The target is a DUF3617 family protein from Vibrionaceae.

Target sequence: MTGLINKSVFTALILTSSHLHADSYDFKSGLWENSSTVEIIEIDAPPEVEKMMRSTFKKRMETETECYKSFASFLELDADQEFECKREIKRISASKVELEESCTGTDLTSKTVGEINLNGKTSTSTSTSEFETTFSDVLIKIKLKVVANGKYIGACN

Starting minibinder: SKLILILLALVEALDIVIDVIIALGFFSSSFAFSLMSKVLRSLKKLEEEIEEKDPSDEEVEKLAEKEVKEIEKEPKKELEKKRK

The predicted pose of the binder on its target:
Amino acid sequence: MTGLINKSVFTALILTSSHLHADSYDFKSGLWENSSTVEIIEIDAPPEVEKMMRSTFKKRMETETECYKSFASFLELDADQEFECKREIKRISASKVELEESCTGTDLTSKTVGEINLNGKTSTSTSTSEFETTFSDVLIKIKLKVVANGKYIGACN
Amino acid sequence: SKLILILLALVEALDIVIDVIIALGFFSSSFAFSLMSKVLRSLKKLEEEIEEKDPSDEEVEKLAEKEVKEIEKEPKKELEKKRK
């Protein structure tokens, strides 16, 4: 078969041979409950700006549910972007992924390093993100740490 | 004085960005970057308007409050799209 002769026939052949090897991650698709904590671990800014940030930014936690059709949607890697971002994803095993992402814009740069541990119906992750900007000639750099825990709670609608 | 009011608005807007980052599940730095870039652009426009029109401090405070509320709207729409 050297080309696409008929969509239905070729699709059937691809499905039978390709899906025999379609496992990659220890992650159950479906509805998940995610609990995340964010913390500011570094601020580099003029003292008055740092004081505003520390009095405003508090460590916080959120719990959300979301339907994930695949591991890729769990990562939310397909954001529509108009900026120059480089993303590297390294599969360590079916149970562990490391990621690194950096973005560059006019007066904003970022770098994120993180890891995700998967155990079928549960997950844990941690990441560190660094954002740097100059706004009105004020240099501001912020370092964030996010820790997340997830659990599968059922099928999507 | 007016710079201080704009910087306070920036800090309030960044606090909203942090809330959105945490609500999206595992961290997505490209989405956070996009949101933060939009915040910076919005507040730069505000700064240019203040510099051009030289409004009173009270008027600056109201403009800054309005801008932070506008900044909050787009992230809320995006979160609702992902939850549906």

Every structure and binding outcome here comes from computational prediction, not measurement.

## Trial 1: Ile22 and Leu40

The first swaps in the binder are isoleucine 22 to methionine and leucine 40 to alanine. Ile22, on helix 1, rests on the target's strands at Ser36 to Val38 and Arg60 to Glu62. Leu40, on helix 2, meets target Leu108 and Thr133.

In predicted binding, the pair makes the design far inferior to the start, which remains the current lead. The variant has no reliable placement on the target, so contacts cannot explain the drop.

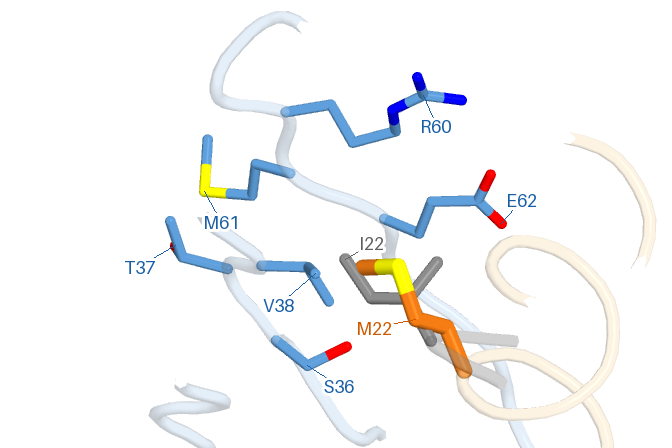
Isoleucine 22 to methionine, with the old side chain gray, the new one orange, and target residues including Val38 and Arg60 blue. Only one of the repeated predictions is pictured each time, with dashes for its possible hydrogen bonds; the text follows the consensus of the predictions, so the two can differ.

## Trial 2: Leu24, Ser29 and Met36

Next come leucine 24 to tyrosine, serine 29 to asparagine and methionine 36 to arginine. Leu24 grazes target Glu66, Ser29 hydrogen-bonds to target Glu101, and Met36 lies against target Leu108 and Phe131.

Introducing these swaps sharply decreases predicted affinity. Again no dependable bound structure emerges. Burying arginine's charge among hydrophobic side chains could be costly, though the other swaps may contribute.

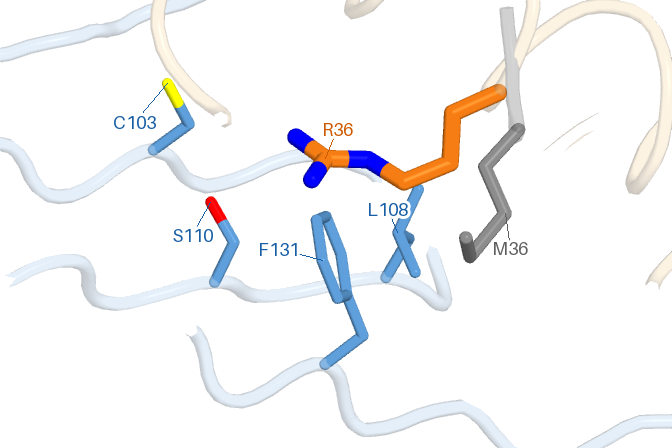
Methionine 36 to arginine, overlaid on the earlier design's pose beside target Leu108 and Phe131.

## Trial 3: Phe27 and Ser34

This trial takes phenylalanine 27 to tryptophan and serine 34 to threonine. Phe27, in the loop after helix 1, touches target Thr112, and Ser34, on helix 2, touches target Phe83.

With these swaps, the current lead is expected to be matched as a binder, so it stays. Trp27 reaches target Leu99 and Ile116 and gains a backbone hydrogen bond with target Arg87, while Thr34 keeps serine's partner. The added contacts bring no evident benefit.

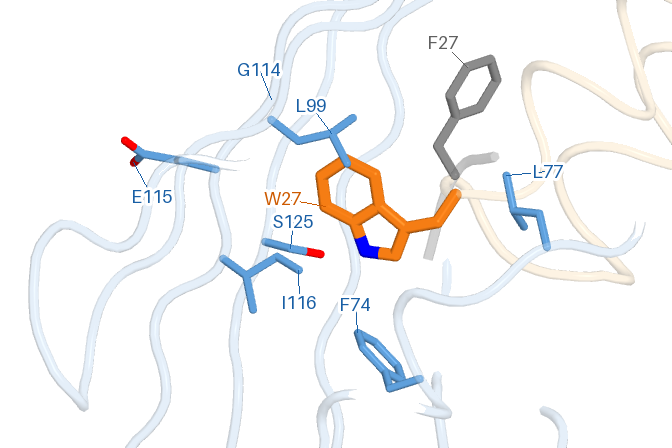
Phenylalanine 27 to tryptophan, near target Leu99, Gly114 and Ile116.

## Trial 4: Leu8, Asp15 and Leu24

On helix 1, the swaps are leucine 8 to isoleucine, aspartate 15 to asparagine and leucine 24 to isoleucine. The leucines skim target Met52 and Glu66. Asp15 sits against target Thr56 and Phe57 and forms a salt bridge with target Arg60.

As modelled, the result binds less well than the current lead. Asn15 hydrogen-bonds to Thr56 but loses the salt bridge, and binder Val11 and Leu14 come off Phe57. Asparagine has roughly aspartate's shape without its charge, making the lost ion pair a likely cause.

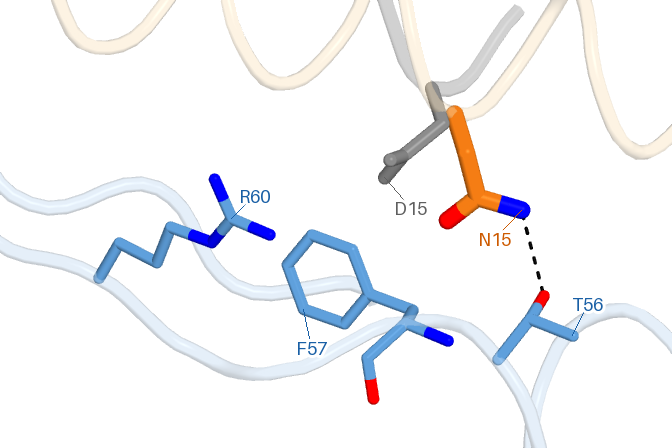
Aspartate 15 to asparagine, with target Thr56, Phe57 and Arg60.

## Trial 5: Phe27 and Arg41

Here phenylalanine 27 goes to asparagine and arginine 41 to leucine. Phe27 contacts target Thr112, while Arg41, on helix 2, only brushes target Phe83.

The pair leaves computed affinity about unchanged and is not kept. Asn27 hydrogen-bonds to the target's Arg87 and Phe74 backbone, and Leu41 makes no lasting contact. Polar bonds may compensate for the missing ring.

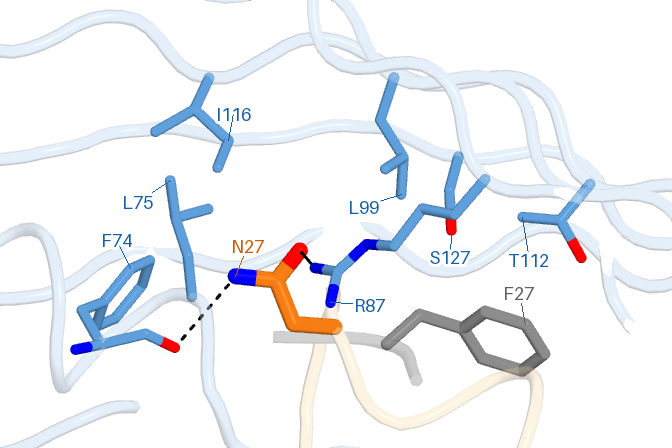
Phenylalanine 27 to asparagine, near target Phe74, Arg87 and Thr112.

## Trial 6: Ile22 and Phe33

The swaps are isoleucine 22 to asparagine and phenylalanine 33 to tyrosine. Ile22 covers the strands around target Val38. Phe33, on helix 2, nestles among the target's Phe83, Cys103 to Gly105 and Leu108 to Ser110.

If both go in, the prediction is a tie with the current lead, which stays. Asn22 packs less broadly but hydrogen-bonds to target Ser36. Tyr33 keeps most of the ring's contacts and bonds to the target backbone at Gly105 and Leu108. Both sites seem to accept a polar group that finds a partner.

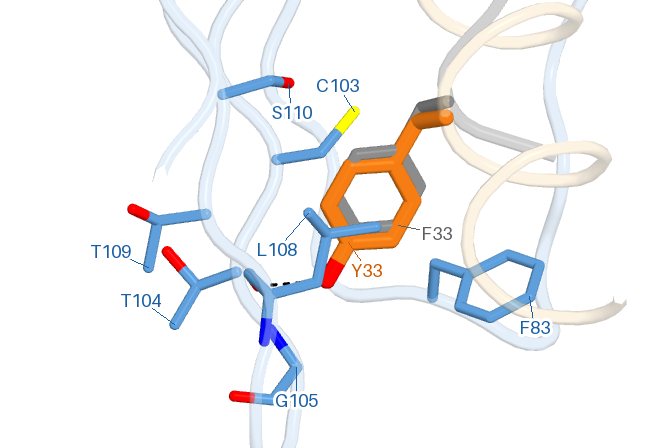
Phenylalanine 33 to tyrosine, among target Phe83, Gly105 and Leu108.

## Trial 7: Leu8, Ile22 and Ser30

Three side chains shrink: leucine 8 to serine, isoleucine 22 to valine and serine 30 to alanine. Leu8 hardly reaches target Met52, Ile22 lies by target Val38, and Ser30, on helix 2, has a backbone hydrogen bond with target Glu101.

For binding the target, this combination is predicted to be superior, and it becomes the current lead. All three positions keep their partners, and binder Asp15 gains a backbone hydrogen bond with target Arg60. Valine may let helix 1 settle closer, but no swap can be credited alone.

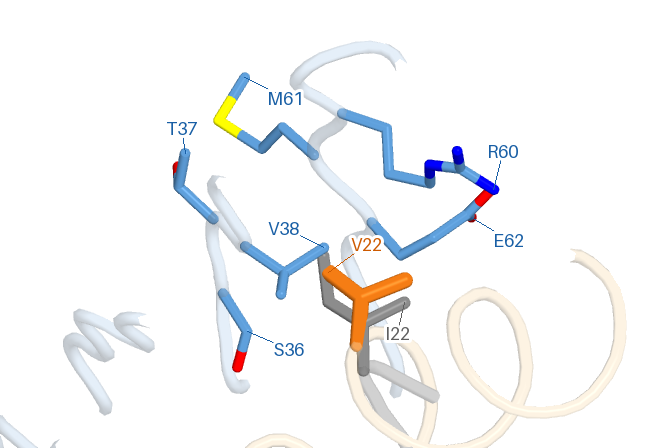
Isoleucine 22 to valine, against target Ser36 to Val38 and Arg60 to Glu62.

## Trial 8: Phe26, Phe27 and Lys82

This trial combines phenylalanine 26 to isoleucine, phenylalanine 27 to asparagine and lysine 82 to tyrosine. In the current lead's loop, Phe26 touches target Phe74, and Phe27 lies on target Leu99 and Gly114 to Ile116. Lys82, on helix 3, grazes target Glu66.

Introducing them leaves predicted affinity much the same, and the lead holds. Ile26 takes over the Leu99 patch, Asn27 bonds to the Phe74 backbone, and Tyr82 stays peripheral. The two loop positions apparently can trade roles.

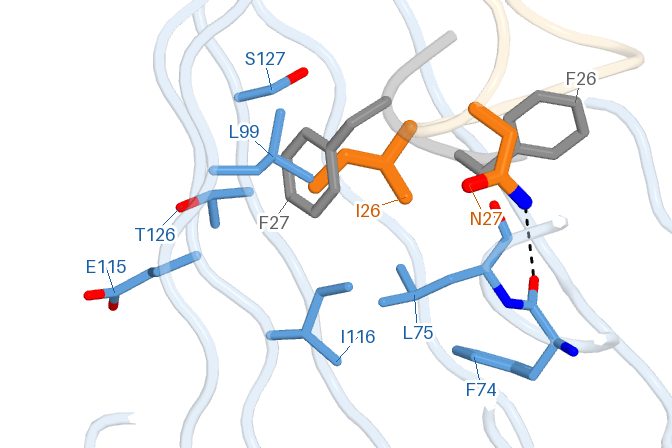
Phenylalanine 26 to isoleucine and phenylalanine 27 to asparagine, near target Phe74, Leu99 and Ile116.

## Trial 9: Asp15, Ile18 and Ser37

Now aspartate 15 goes to histidine, isoleucine 18 to tryptophan and serine 37 to valine. Asp15 pairs with target Arg60. A turn further along, Ile18 fits among the target's Val38, Phe57, Arg60 and Leu144. Binder Ser37 touches target Phe83.

Against this variant, the current lead is expected to be much the better binder. His15 loses the salt bridge, Trp18 spreads to target Glu39, Ile40 and Lys58, and Val37 makes only glancing contact. Binder Val22 also loses some packing, so extra bulk may compound the lost charge.

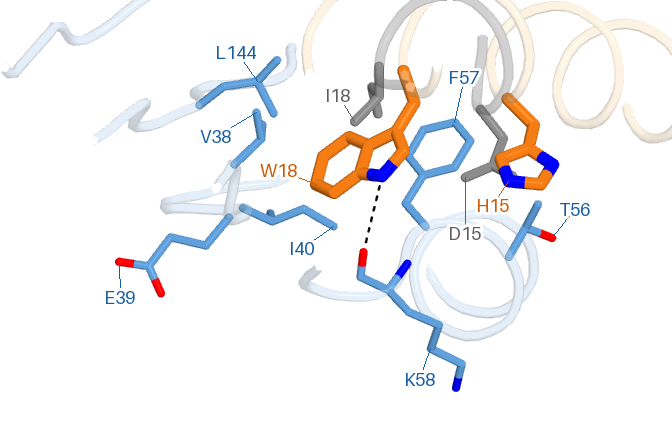
Isoleucine 18 to tryptophan and aspartate 15 to histidine, with target Val38, Phe57 and Lys58.

## Trial 10: Leu14 and Ser28

The swaps are leucine 14 to asparagine and serine 28 to tyrosine. Leu14, on helix 1, leans on target Phe57, and Ser28, starting helix 2, skims target Leu77.

Modelled binding is far inferior to the current lead's. Tyr28 hydrogen-bonds to target Ser127 and Ser129, but Asn14 and binder Val11 both lose Phe57. A polar amide probably suits this hydrophobic patch poorly.

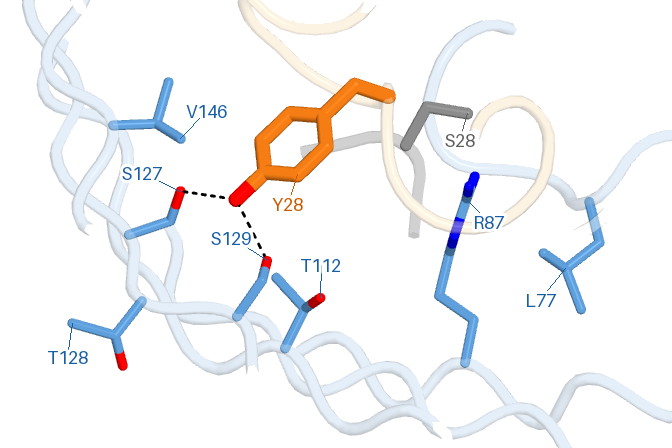
Serine 28 to tyrosine, near target Ser127, Ser129 and Val146.

## Trial 11: Leu43 and Glu47

On helix 2, leucine 43 goes to methionine and glutamate 47 to glutamine. Leu43 rests on target Phe135, and Glu47 hydrogen-bonds to target Ser136.

These swaps leave computed affinity essentially unchanged and are not carried forward. Both contacts survive, presumably because methionine is still hydrophobic and the hydrogen bond needs no charge.

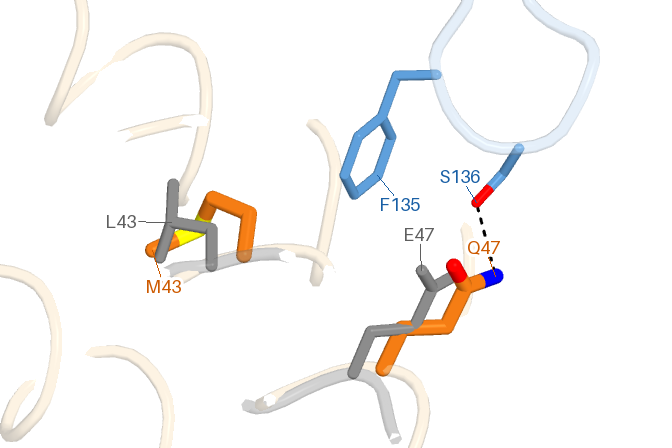
Glutamate 47 to glutamine and leucine 43 to methionine, beside target Phe135 and Ser136.

## Trial 12: Leu14, Phe27 and Arg41

Next are leucine 14 to arginine, phenylalanine 27 to histidine and arginine 41 to glutamine. Leu14 contacts target Phe57, Phe27 covers the target's Leu99 patch, and in this lead Arg41 forms a salt bridge with target Glu82.

If these go in, the current lead is predicted to remain far the better binder. Arg14 lands near the equally positive target Arg60, His27 touches target Phe74 and Ile116, and Gln41 loses the salt bridge. The binder shifts, pulling its Leu7 and Leu10 off target Phe135. Charge repulsion is a plausible driver.

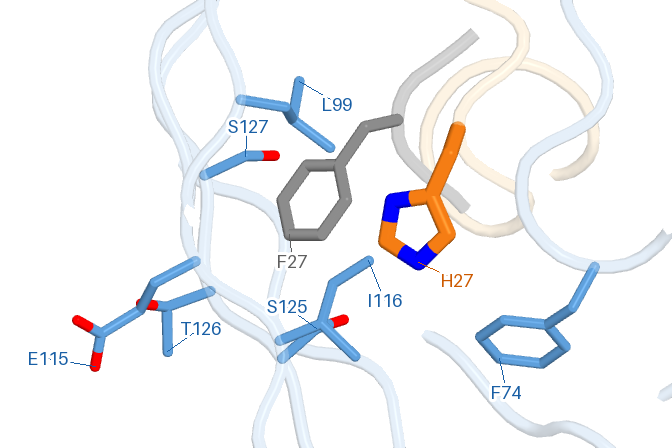
Phenylalanine 27 to histidine, near target Phe74, Leu99 and Ile116.

## Trial 13: Ser34 and Met36

On helix 2, serine 34 goes to lysine and methionine 36 to phenylalanine. Ser34 touches target Phe83, and Met36 lies on target Leu108 and Phe131.

In predicted binding, the pair beats the current lead and is carried forward. Lys34 forms a salt bridge with target Glu82, while Phe36 keeps methionine's partners and adds target Thr133. The gain could come from the complementary charge, fuller hydrophobic packing, or both.

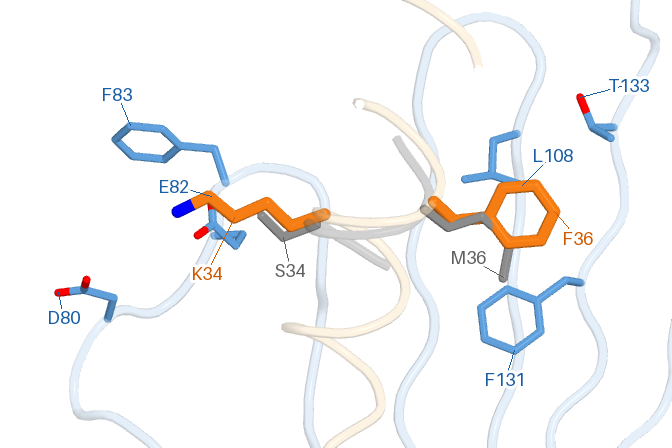
Methionine 36 to phenylalanine and serine 34 to lysine, with target Glu82, Leu108, Phe131 and Thr133.

## Trial 14: Ile6 and Leu40

The swaps are isoleucine 6 to alanine and leucine 40 to isoleucine. Both old residues touch target Phe135, from helices 1 and 2, and Leu40 also meets target Leu108 and Thr133.

Introducing them greatly decreases predicted affinity. Ala6 has no stable contact, Ile40 keeps only Thr133, and binder Leu10 also leaves Phe135. Uncovering that ring likely explains the loss.

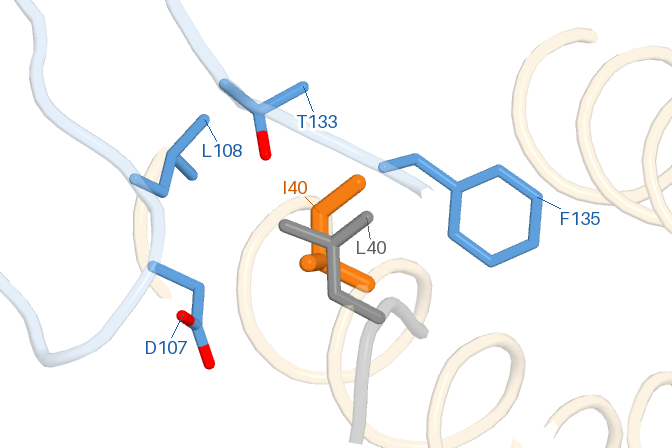
Leucine 40 to isoleucine, near target Leu108, Thr133 and Phe135.

## Trial 15: Phe27, Ala32 and Lys82

Here the swaps are phenylalanine 27 to glutamine, alanine 32 to leucine and lysine 82 to tyrosine. Phe27 now sits against target Phe74, Leu75 and Ile116. Ala32, on helix 2, brushes target Phe131, and Lys82 grazes target Glu66.

With these in place, the current lead is expected to stay the better binder. Gln27 trades its packing for a backbone hydrogen bond with target Arg87, Leu32 adds little, and Tyr82 reaches target Asp78. Binder Leu40 slips off target Phe135. Since asparagine was tolerated at position 27, losing the ring is probably not the whole explanation.

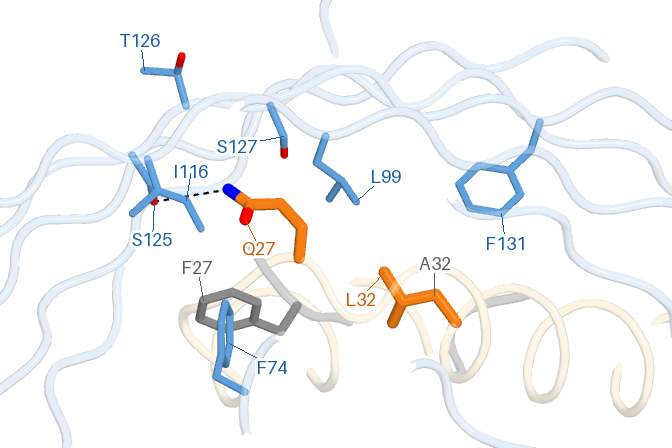
Phenylalanine 27 to glutamine and alanine 32 to leucine, near target Phe74, Ile116 and Phe131.

## What this target wants

The best design overall comes from trial 13 and is predicted to bind better than the start. It carries Ser8, Val22 and Ala30 from trial 7, plus Lys34 and Phe36.

Final sequence: SKLILILSALVEALDIVIDVIVALGFFSSAFAFKLFSKVLRSLKKLEEEIEEKDPSDEEVEKLAEKEVKEIEKEPKKELEKKRK

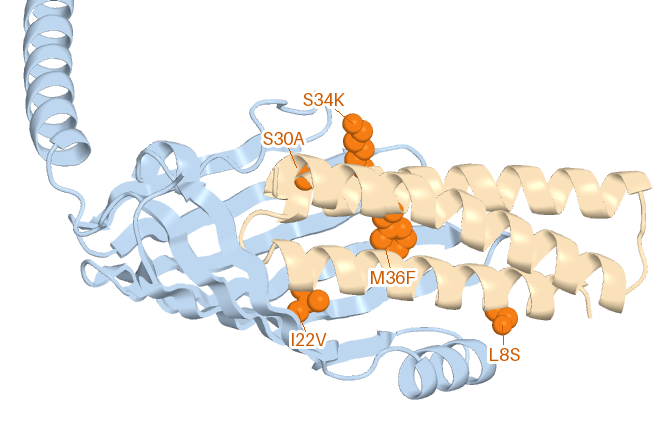
The final complex, with the target pale blue, the binder pale orange and the changed side chains as orange spheres.

On helix 1, the predictions favor hydrophobic side chains at binder positions 11, 14 and 18 around target Phe57, aspartates at 15 and 19 facing target Arg60, and a compact residue at 22. Binder positions 6, 7, 10, 40 and 43 surround target Phe135 with sizeable aliphatic groups.

On helix 2, they favor aromatic rings at 33 and 36 near target Leu108, hydrogen bonds from 29 and 30 to target Glu101, and a positive charge near target Glu82. The binder's loop at 26 and 27 is more forgiving, as are conservative swaps at 43 and 47.

Because swaps always come in groups, the cautions are inferences. The predictions argue against a polar or positive residue at binder position 14, losing the charge at 15, tryptophan at 18, arginine at 36, and trimming or reshaping 6 and 40. New hydrogen bonds elsewhere do not appear to repay lost packing on the target's Phe57 or Phe135.